Antibody Fv substitutions against TusB

The target is the sulfurtransferase complex subunit TusB from Idiomarina: MSKNYAVIQLSAELECARSALDLVLSLASLDQSVQLIMLDNAWMSLQSELHKRYGLLELLDVDPVLIASASEPALEDGDIEFQWIAKRDVNALLADYAEVITCN

The starting antibody Fv is: VH: EVQLVESGAEVKKPGSSVKVSCKASGYTFTDYIIHWVRQAPGQGLEWMGGIIIALNIPYYAQKFQGRVTITADESTSTAYMELSSLRSEDTAVYYCARIHYDTLDGFDVWGQGTTVTVSS VL: QSALTQPASVSGSLGQSVTISCTGTSSGIGKYDIDSWYQQHPGKAPNLMIYENKRASGVSNRFSGSKSGNTASLTISGLQAEDEADYYCSSRGGFPFAVFGGGTKLTVL

Co-folded model of the target and the binder:
Amino acid sequence: MSKNYAVIQLSAELECARSALDLVLSLASLDQSVQLIMLDNAWMSLQSELHKRYGLLELLDVDPVLIASASEPALEDGDIEFQWIAKRDVNALLADYAEVITCN
Amino acid sequence: EVQLVESGAEVKKPGSSVKVSCKASGYTFTDYIIHWVRQAPGQGLEWMGGIIIALNIPYYAQKFQGRVTITADESTSTAYMELSSLRSEDTAVYYCARIHYDTLDGFDVWGQGTTVTVSS
Amino acid sequence: QSALTQPASVSGSLGQSVTISCTGTSSGIGKYDIDSWYQQHPGKAPNLMIYENKRASGVSNRFSGSKSGNTASLTISGLQAEDEADYYCSSRGGFPFAVFGGGTKLTVL
Repeated sequence: MSKNYAVIQLSAELECARSALDLVLSLASLDQSVQLIMLDNAWMSLQSELHKRYGLLELLDVDPVLIASASEPALEDGDIEFQWIAKRDVNALLADYAEVITCN
Repeated sequence: EVQLVESGAEVKKPGSSVKVSCKASGYTFTDYIIHWVRQAPGQGLEWMGGIIIALNIPYYAQKFQGRVTITADESTSTAYMELSSLRSEDTAVYYCARIHYDTLDGFDVWGQGTTVTVSS
Repeated sequence: QSALTQPASVSGSLGQSVTISCTGTSSGIGKYDIDSWYQQHPGKAPNLMIYENKRASGVSNRFSGSKSGNTASLTISGLQAEDEADYYCSSRGGFPFAVFGGGTKLTVL
């Protein structure tokens, strides 16, 4: 089991993205291992008005976001680290978490 | 009126600790991050760390990790910075400043500064 | 050394314009956008003047910011005596930390 929690962000909508990130940061502050996973076009929140807020992941020692989509997105700004997995492989990955929380 | 009011000047010996307070008024405290920035005599501004008030999550500049503790008390709208194991080079003015957690639009309001002098 | 380079001092006469530069690097911590400018009078806290090339609330239209490449500029037109202060640029880095330039002392002649 790679981490205790997976937080799945289903969309780039501001409230969805904010809720997912705040939950990840809160879990990390309680010494829980957590992965933020962005499905499909949810990764567009990395380029939203929240983009600067994702820098907190590194300061709280959280792994870079994991984008799960059909193909690896071409992010314009190289300041935000991310990981990528093909969407078809996500269910197998999720089996390794103790808890999976979906934000939509 | 939006204000950040800091505690008074401190004179400390090497090896001791100092705790500076920063009381906020005139705005919704939980909408903001409080950051701490110091300035040694004749020197520039140096960021130390901050705290996300709504989530109660502190974070620190690498240089200060292990020596600084940043906390907040939502009920009194007050943030605190405690710096331990003081050395002469910690002599500085310590500022608190706010930044909006949603927009992150720079430090629009600053405290008046707290002078901390470390001498034997 | 700061990752953001500013001249140590600049000067100008009353009524003239001056420009203060701030240059980052293309890599490392200095690669992030220079997004803000602060004014500091002696013995006082810094004041936010410019964020992302827009004036902060209450700041005179004599102050303007611009960027070209990895260099940002603060321009102060119609210099007045009260403009004499230290000026700091800032780059947010990869958030949430602030990187400040070394500061520029503006002297009004």

HC and LC mark the antibody's heavy and light chains, each numbered sequentially. The site is mostly helical, with a hydrophobic patch of target Leu25, Leu56, Leu59 and Leu60 among charged residues such as Arg18, Asp22, Lys52 and Arg53. All structures and binding changes here are computed predictions, not measurements.

The first trial is LC E52W, replacing a CDR-L2 glutamate that forms a salt bridge with target Lys52. It ranks about level with the start, which is retained. The tryptophan finds no stable partner, and LC Tyr32 leaves target Asp79. The bridge may be dispensable because LC Asp35 also pairs with that lysine.

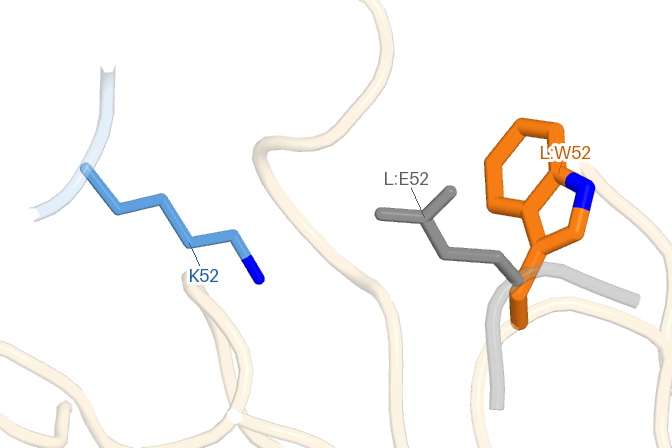
LC E52W beside target Lys52, with the old side chain gray, the new one orange and the target blue. These views use one predicted model apiece and draw its polar contacts as dashes; the description keeps to bonds found in a majority of the models.

HC L55Y changes a CDR-H2 leucine resting against target Asp22. The variant is predicted to bind far worse than the start and is dropped. It cannot be placed reliably on the target, so crowding by the ring is only a guess.

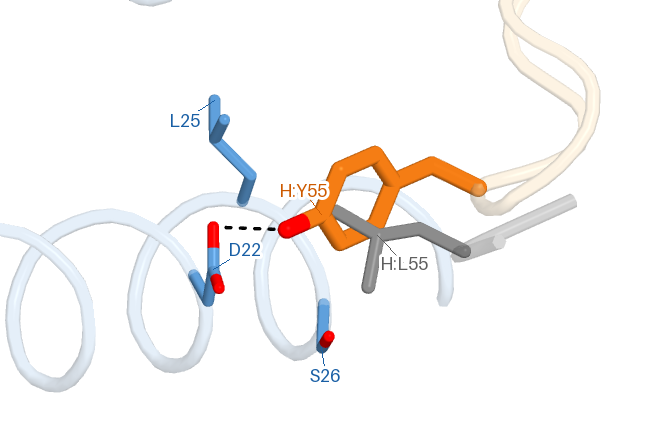
HC L55Y with target Asp22, Leu25 and Ser26.

HC L55S and HC D102W together replace that leucine and a CDR-H3 aspartate bridging to target Arg18 and Arg53. Predicted affinity is far lower, and the start stands. No dependable structure emerges. Losing the charge pairing is a plausible cost, but either substitution could be responsible.

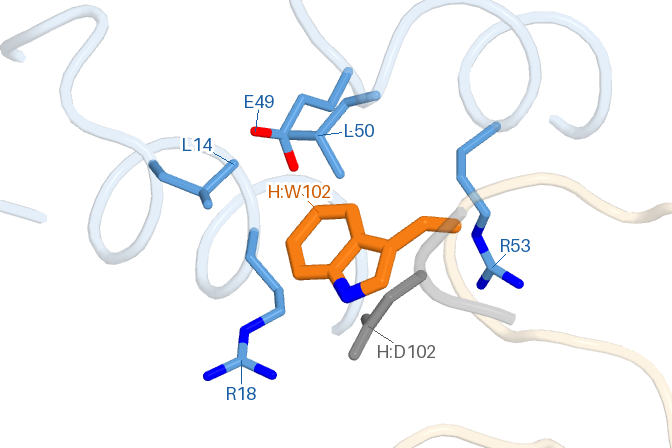
HC D102W with target Arg18, Glu49, Leu50 and Arg53.

LC P96F alters a CDR-L3 proline lying against target Leu56 and Leu59. The calculation strongly disfavors it, and the proline stays. The new contacts are uncertain, though a bulky ring may not fit here.

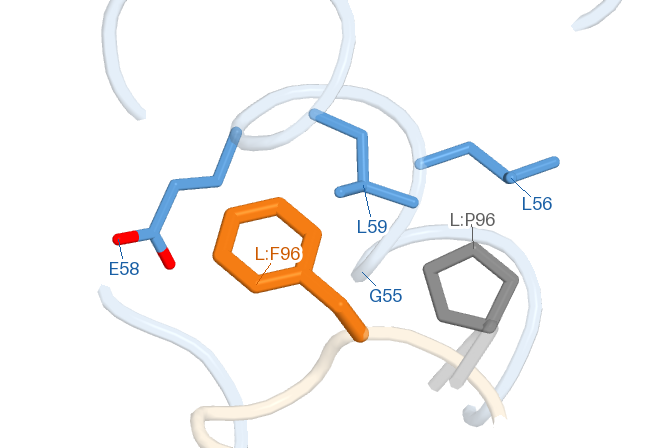
LC P96F with target Gly55, Leu56, Glu58 and Leu59.

HC I57L swaps a CDR-H2 isoleucine, nestled against target Leu25, Ser29 and Leu60, for its isomer. It ranks far worse than the start and is discarded. There is no trustworthy geometry to inspect, but with size and hydrophobicity so similar, branching probably matters.

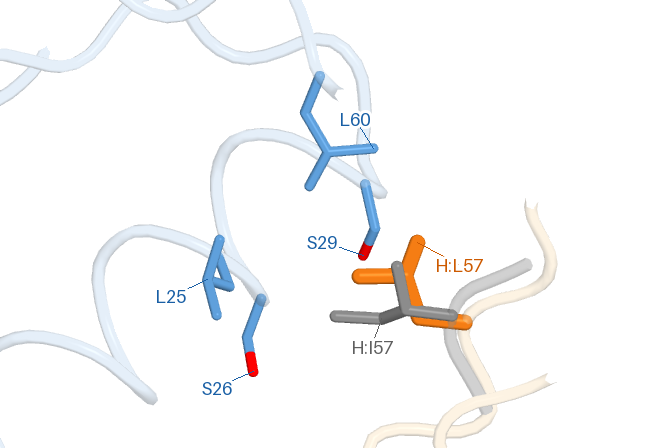
HC I57L with target Leu25, Ser26, Ser29 and Leu60.

HC L104Q replaces a CDR-H3 leucine touching target Lys52 and Arg53. The predicted effect is positive, making this the best design so far. Glutamine keeps the lysine contact, while HC Tyr101 adds a hydrogen bond to target Arg53 and contact with Leu56. HC Leu55 reaches target Leu25, and LC Tyr32 leaves target Asp79. A polar amide probably suits these charged surroundings better than leucine.

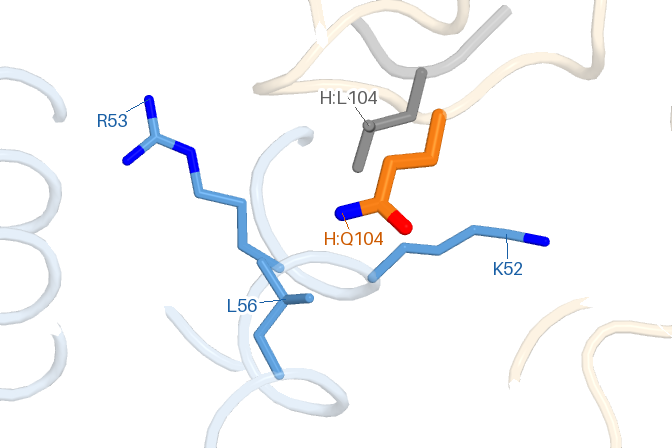
HC L104Q with target Lys52, Arg53 and Leu56.

HC Y59I and HC Q104K change a CDR-H2 tyrosine covering target Leu56 and Leu59, and the new glutamine beside target Lys52. The pair ranks far worse than the best design so far and is dropped. The binding geometry is unresolved. Lost aromatic packing, repulsion between lysines, or both could be at work.

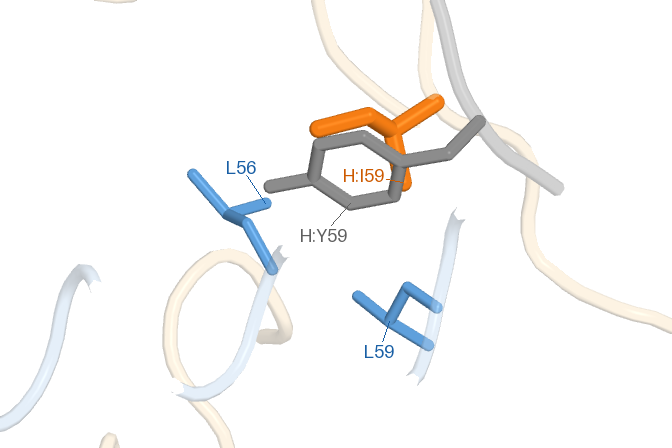
HC Y59I with target Leu56 and Leu59.

HC D31S replaces a CDR-H1 aspartate that has no persistent target contact. Predicted affinity is higher, and the substitution is carried forward. Serine has no regular partner either, so the contacts do not explain the gain.

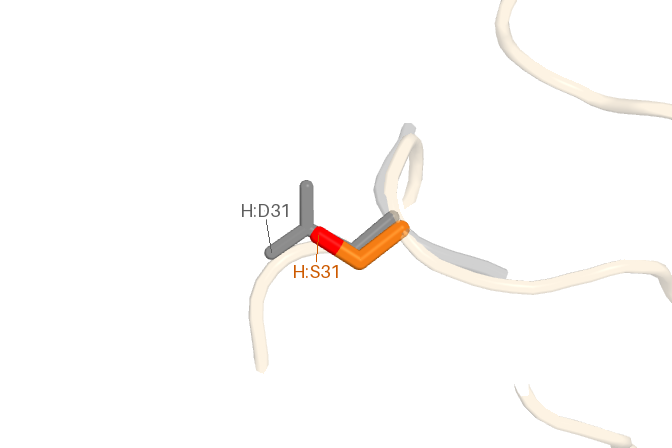
HC D31S, with no target residue near enough to draw.

LC F95K changes a CDR-L3 phenylalanine that initially touches target Lys52 and Leu56 but by now lies against Glu58 and Leu59. The calculation favors it, and it joins the best design so far. The lysine forms a salt bridge with target Asp61, suggesting that this acidic edge prefers a positive charge to a ring.

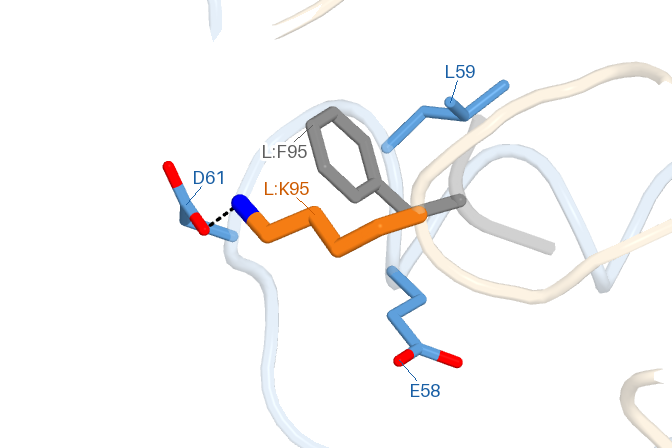
LC F95K with target Glu58, Leu59 and Asp61.

In the same loop, LC F97I replaces a phenylalanine seated on target Leu56 and Leu59. This is predicted to bind worse, so the ring stays. Isoleucine only grazes Leu59, and the salt bridges from LC Lys31 to target Glu58 and LC Lys95 to target Asp61 disappear. HC Ile52 and LC Pro96 pick up target Leu56, but apparently cannot replace the ring's broad surface.

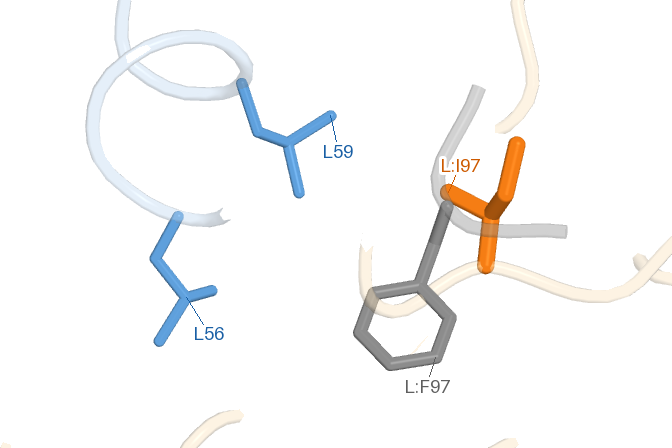
LC F97I with target Leu56 and Leu59.

HC Y101H alters a CDR-H3 tyrosine that hydrogen-bonds to target Asp22 and Arg53 and leans on Arg53 and Leu56. The predicted effect is negative, and tyrosine is retained. Histidine keeps only packing and a backbone hydrogen bond with Arg53. It is probably too short to reach the hydroxyl's partners.

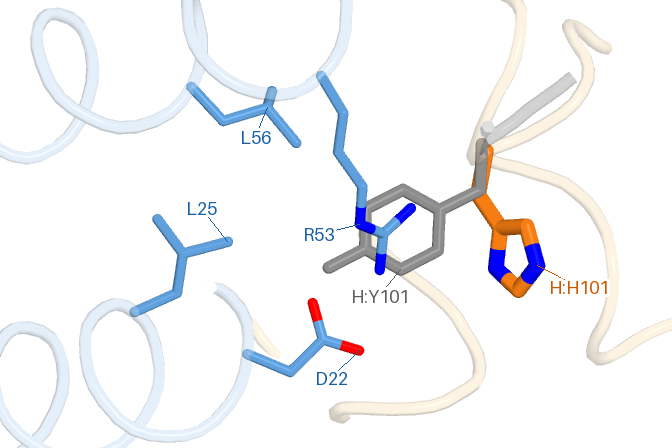
HC Y101H with target Asp22, Leu25, Arg53 and Leu56.

HC H100D and LC P96E replace a CDR-H3 histidine without a steady target partner and the CDR-L3 proline, which now just brushes target Leu59. The pair ranks better, and both are kept. Neither new residue gains a contact itself, but LC Asp35 regains its bridge to target Lys52, and LC Lys95 settles against target Glu58 as LC Lys31 loses its bridge there. The benefit may be indirect and cannot be assigned to either substitution.

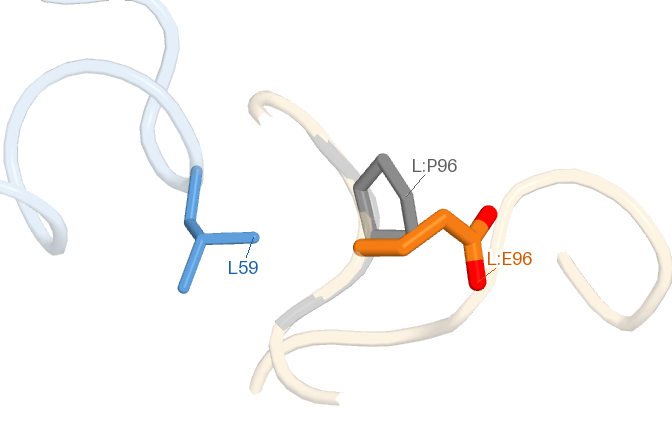
LC P96E with target Leu59.

HC L55F revisits the CDR-H2 leucine, now touching target Asp22 and Leu25. Predicted affinity is far lower than for the best design so far, which stands. The ring keeps those contacts and adds target Ser26, and packing grows elsewhere. However, HC Tyr101 loses its backbone hydrogen bond to target Arg53, and HC Asp102 leaves target Leu50. The extra bulk may unseat CDR-H3.

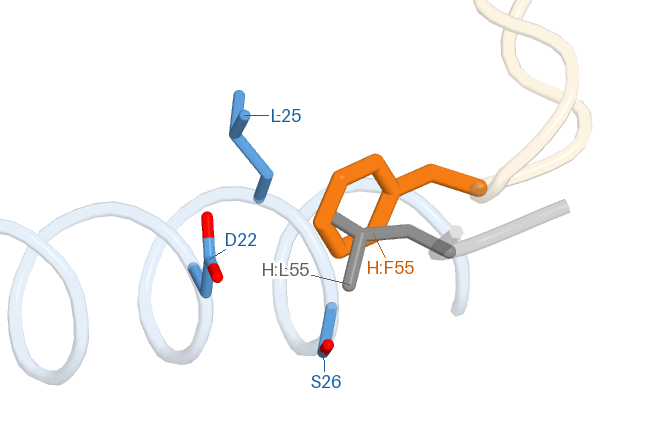
HC L55F with target Asp22, Leu25 and Ser26.

HC Q104W replaces the CDR-H3 glutamine lying along target Lys52. It is strongly disfavored by the calculation and set aside. Tryptophan spreads over target Lys52, Arg53 and Leu56, while HC Tyr101 loses target Leu56 and HC Asp102 loses target Leu50. The indole seems to gain its contacts at its neighbors' expense.

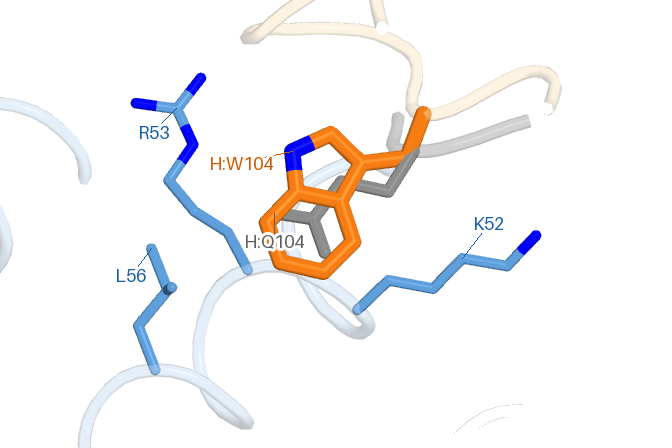
HC Q104W with target Lys52, Arg53 and Leu56.

HC D102P and HC T103D change adjacent CDR-H3 residues. The aspartate bridges to target Arg18 and Arg53, touches Leu50 and sits near the like-charged Glu49; the threonine skims target Glu49 and Lys52. The variant is predicted to bind far worse, and neither substitution is kept. The new proline and aspartate make only backbone hydrogen bonds, to target Arg53 and Lys52 respectively, and HC Asp105 takes over LC Asp35's bridge to that lysine. Losing the arginine bridges is a likely cost, though the substitutions are not separated.

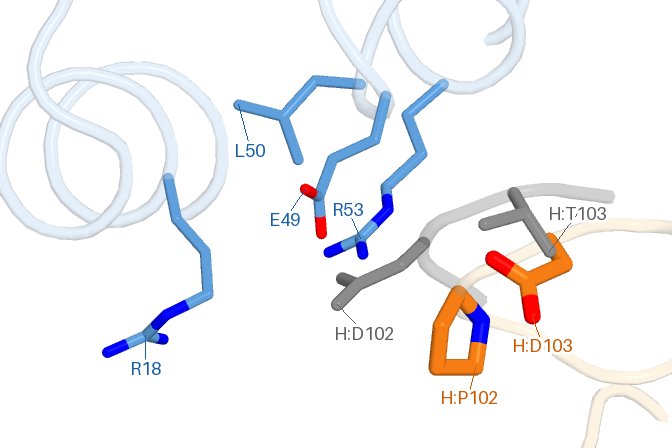
HC D102P and HC T103D with target Arg18, Glu49, Leu50 and Arg53.

HC L55M and HC I57L alter the CDR-H2 leucine on target Asp22 and Leu25 and the isoleucine on target Leu25, Ser29 and Leu60. The pair ranks far worse and is dropped. Methionine preserves its position's contacts, but HC Leu57 loses target Leu25. HC Tyr101 picks up that leucine while losing its backbone hydrogen bond to target Arg53. Since HC I57L alone is strongly disfavored in the starting design, it may account for this result too.

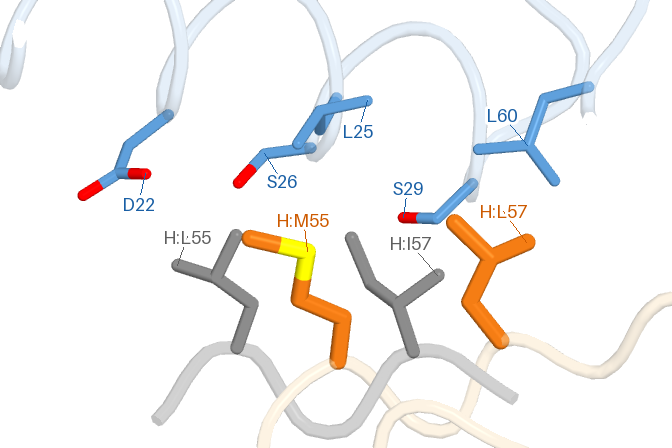
HC I57L and HC L55M with target Asp22, Leu25, Ser26, Ser29 and Leu60.

The best design overall carries HC D31S, H100D and L104Q with LC F95K and P96E. It ranks far better than the start, and its interface is predicted with confidence: VH: EVQLVESGAEVKKPGSSVKVSCKASGYTFTSYIIHWVRQAPGQGLEWMGGIIIALNIPYYAQKFQGRVTITADESTSTAYMELSSLRSEDTAVYYCARIDYDTQDGFDVWGQGTTVTVSS VL: QSALTQPASVSGSLGQSVTISCTGTSSGIGKYDIDSWYQQHPGKAPNLMIYENKRASGVSNRFSGSKSGNTASLTISGLQAEDEADYYCSSRGGKEFAVFGGGTKLTVL

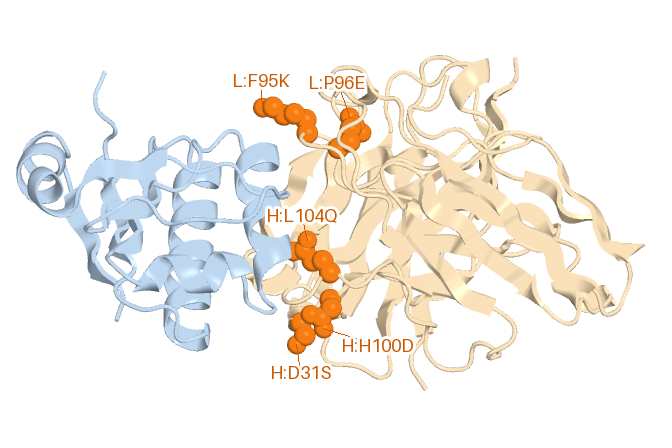
The final complex, with TusB pale blue, the antibody pale orange and side chains that differ from the start as orange spheres.

The predictions favor closely fitted hydrophobic side chains over the target's leucines: HC Leu55, branched HC Ile57, and the rings of LC Phe97 and probably HC Tyr59. Around them they favor polar complementarity, with HC Tyr101 reaching target Asp22 and Arg53, HC Asp102 pairing with target Arg18 and Arg53, and LC Lys95 meeting target Asp61. Target Lys52 takes a neutral amide at HC 104 and acids at LC 35 and 52, although the acid at LC 52 looks dispensable.

They argue against aromatic bulk at HC 55, HC 104 and LC 96, altered branching at HC 57, smaller side chains at HC 101 and LC 97, and, on evidence from paired substitutions only, removing the charge at HC 102. Extra packing does not appear to pay when it disturbs CDR-H3.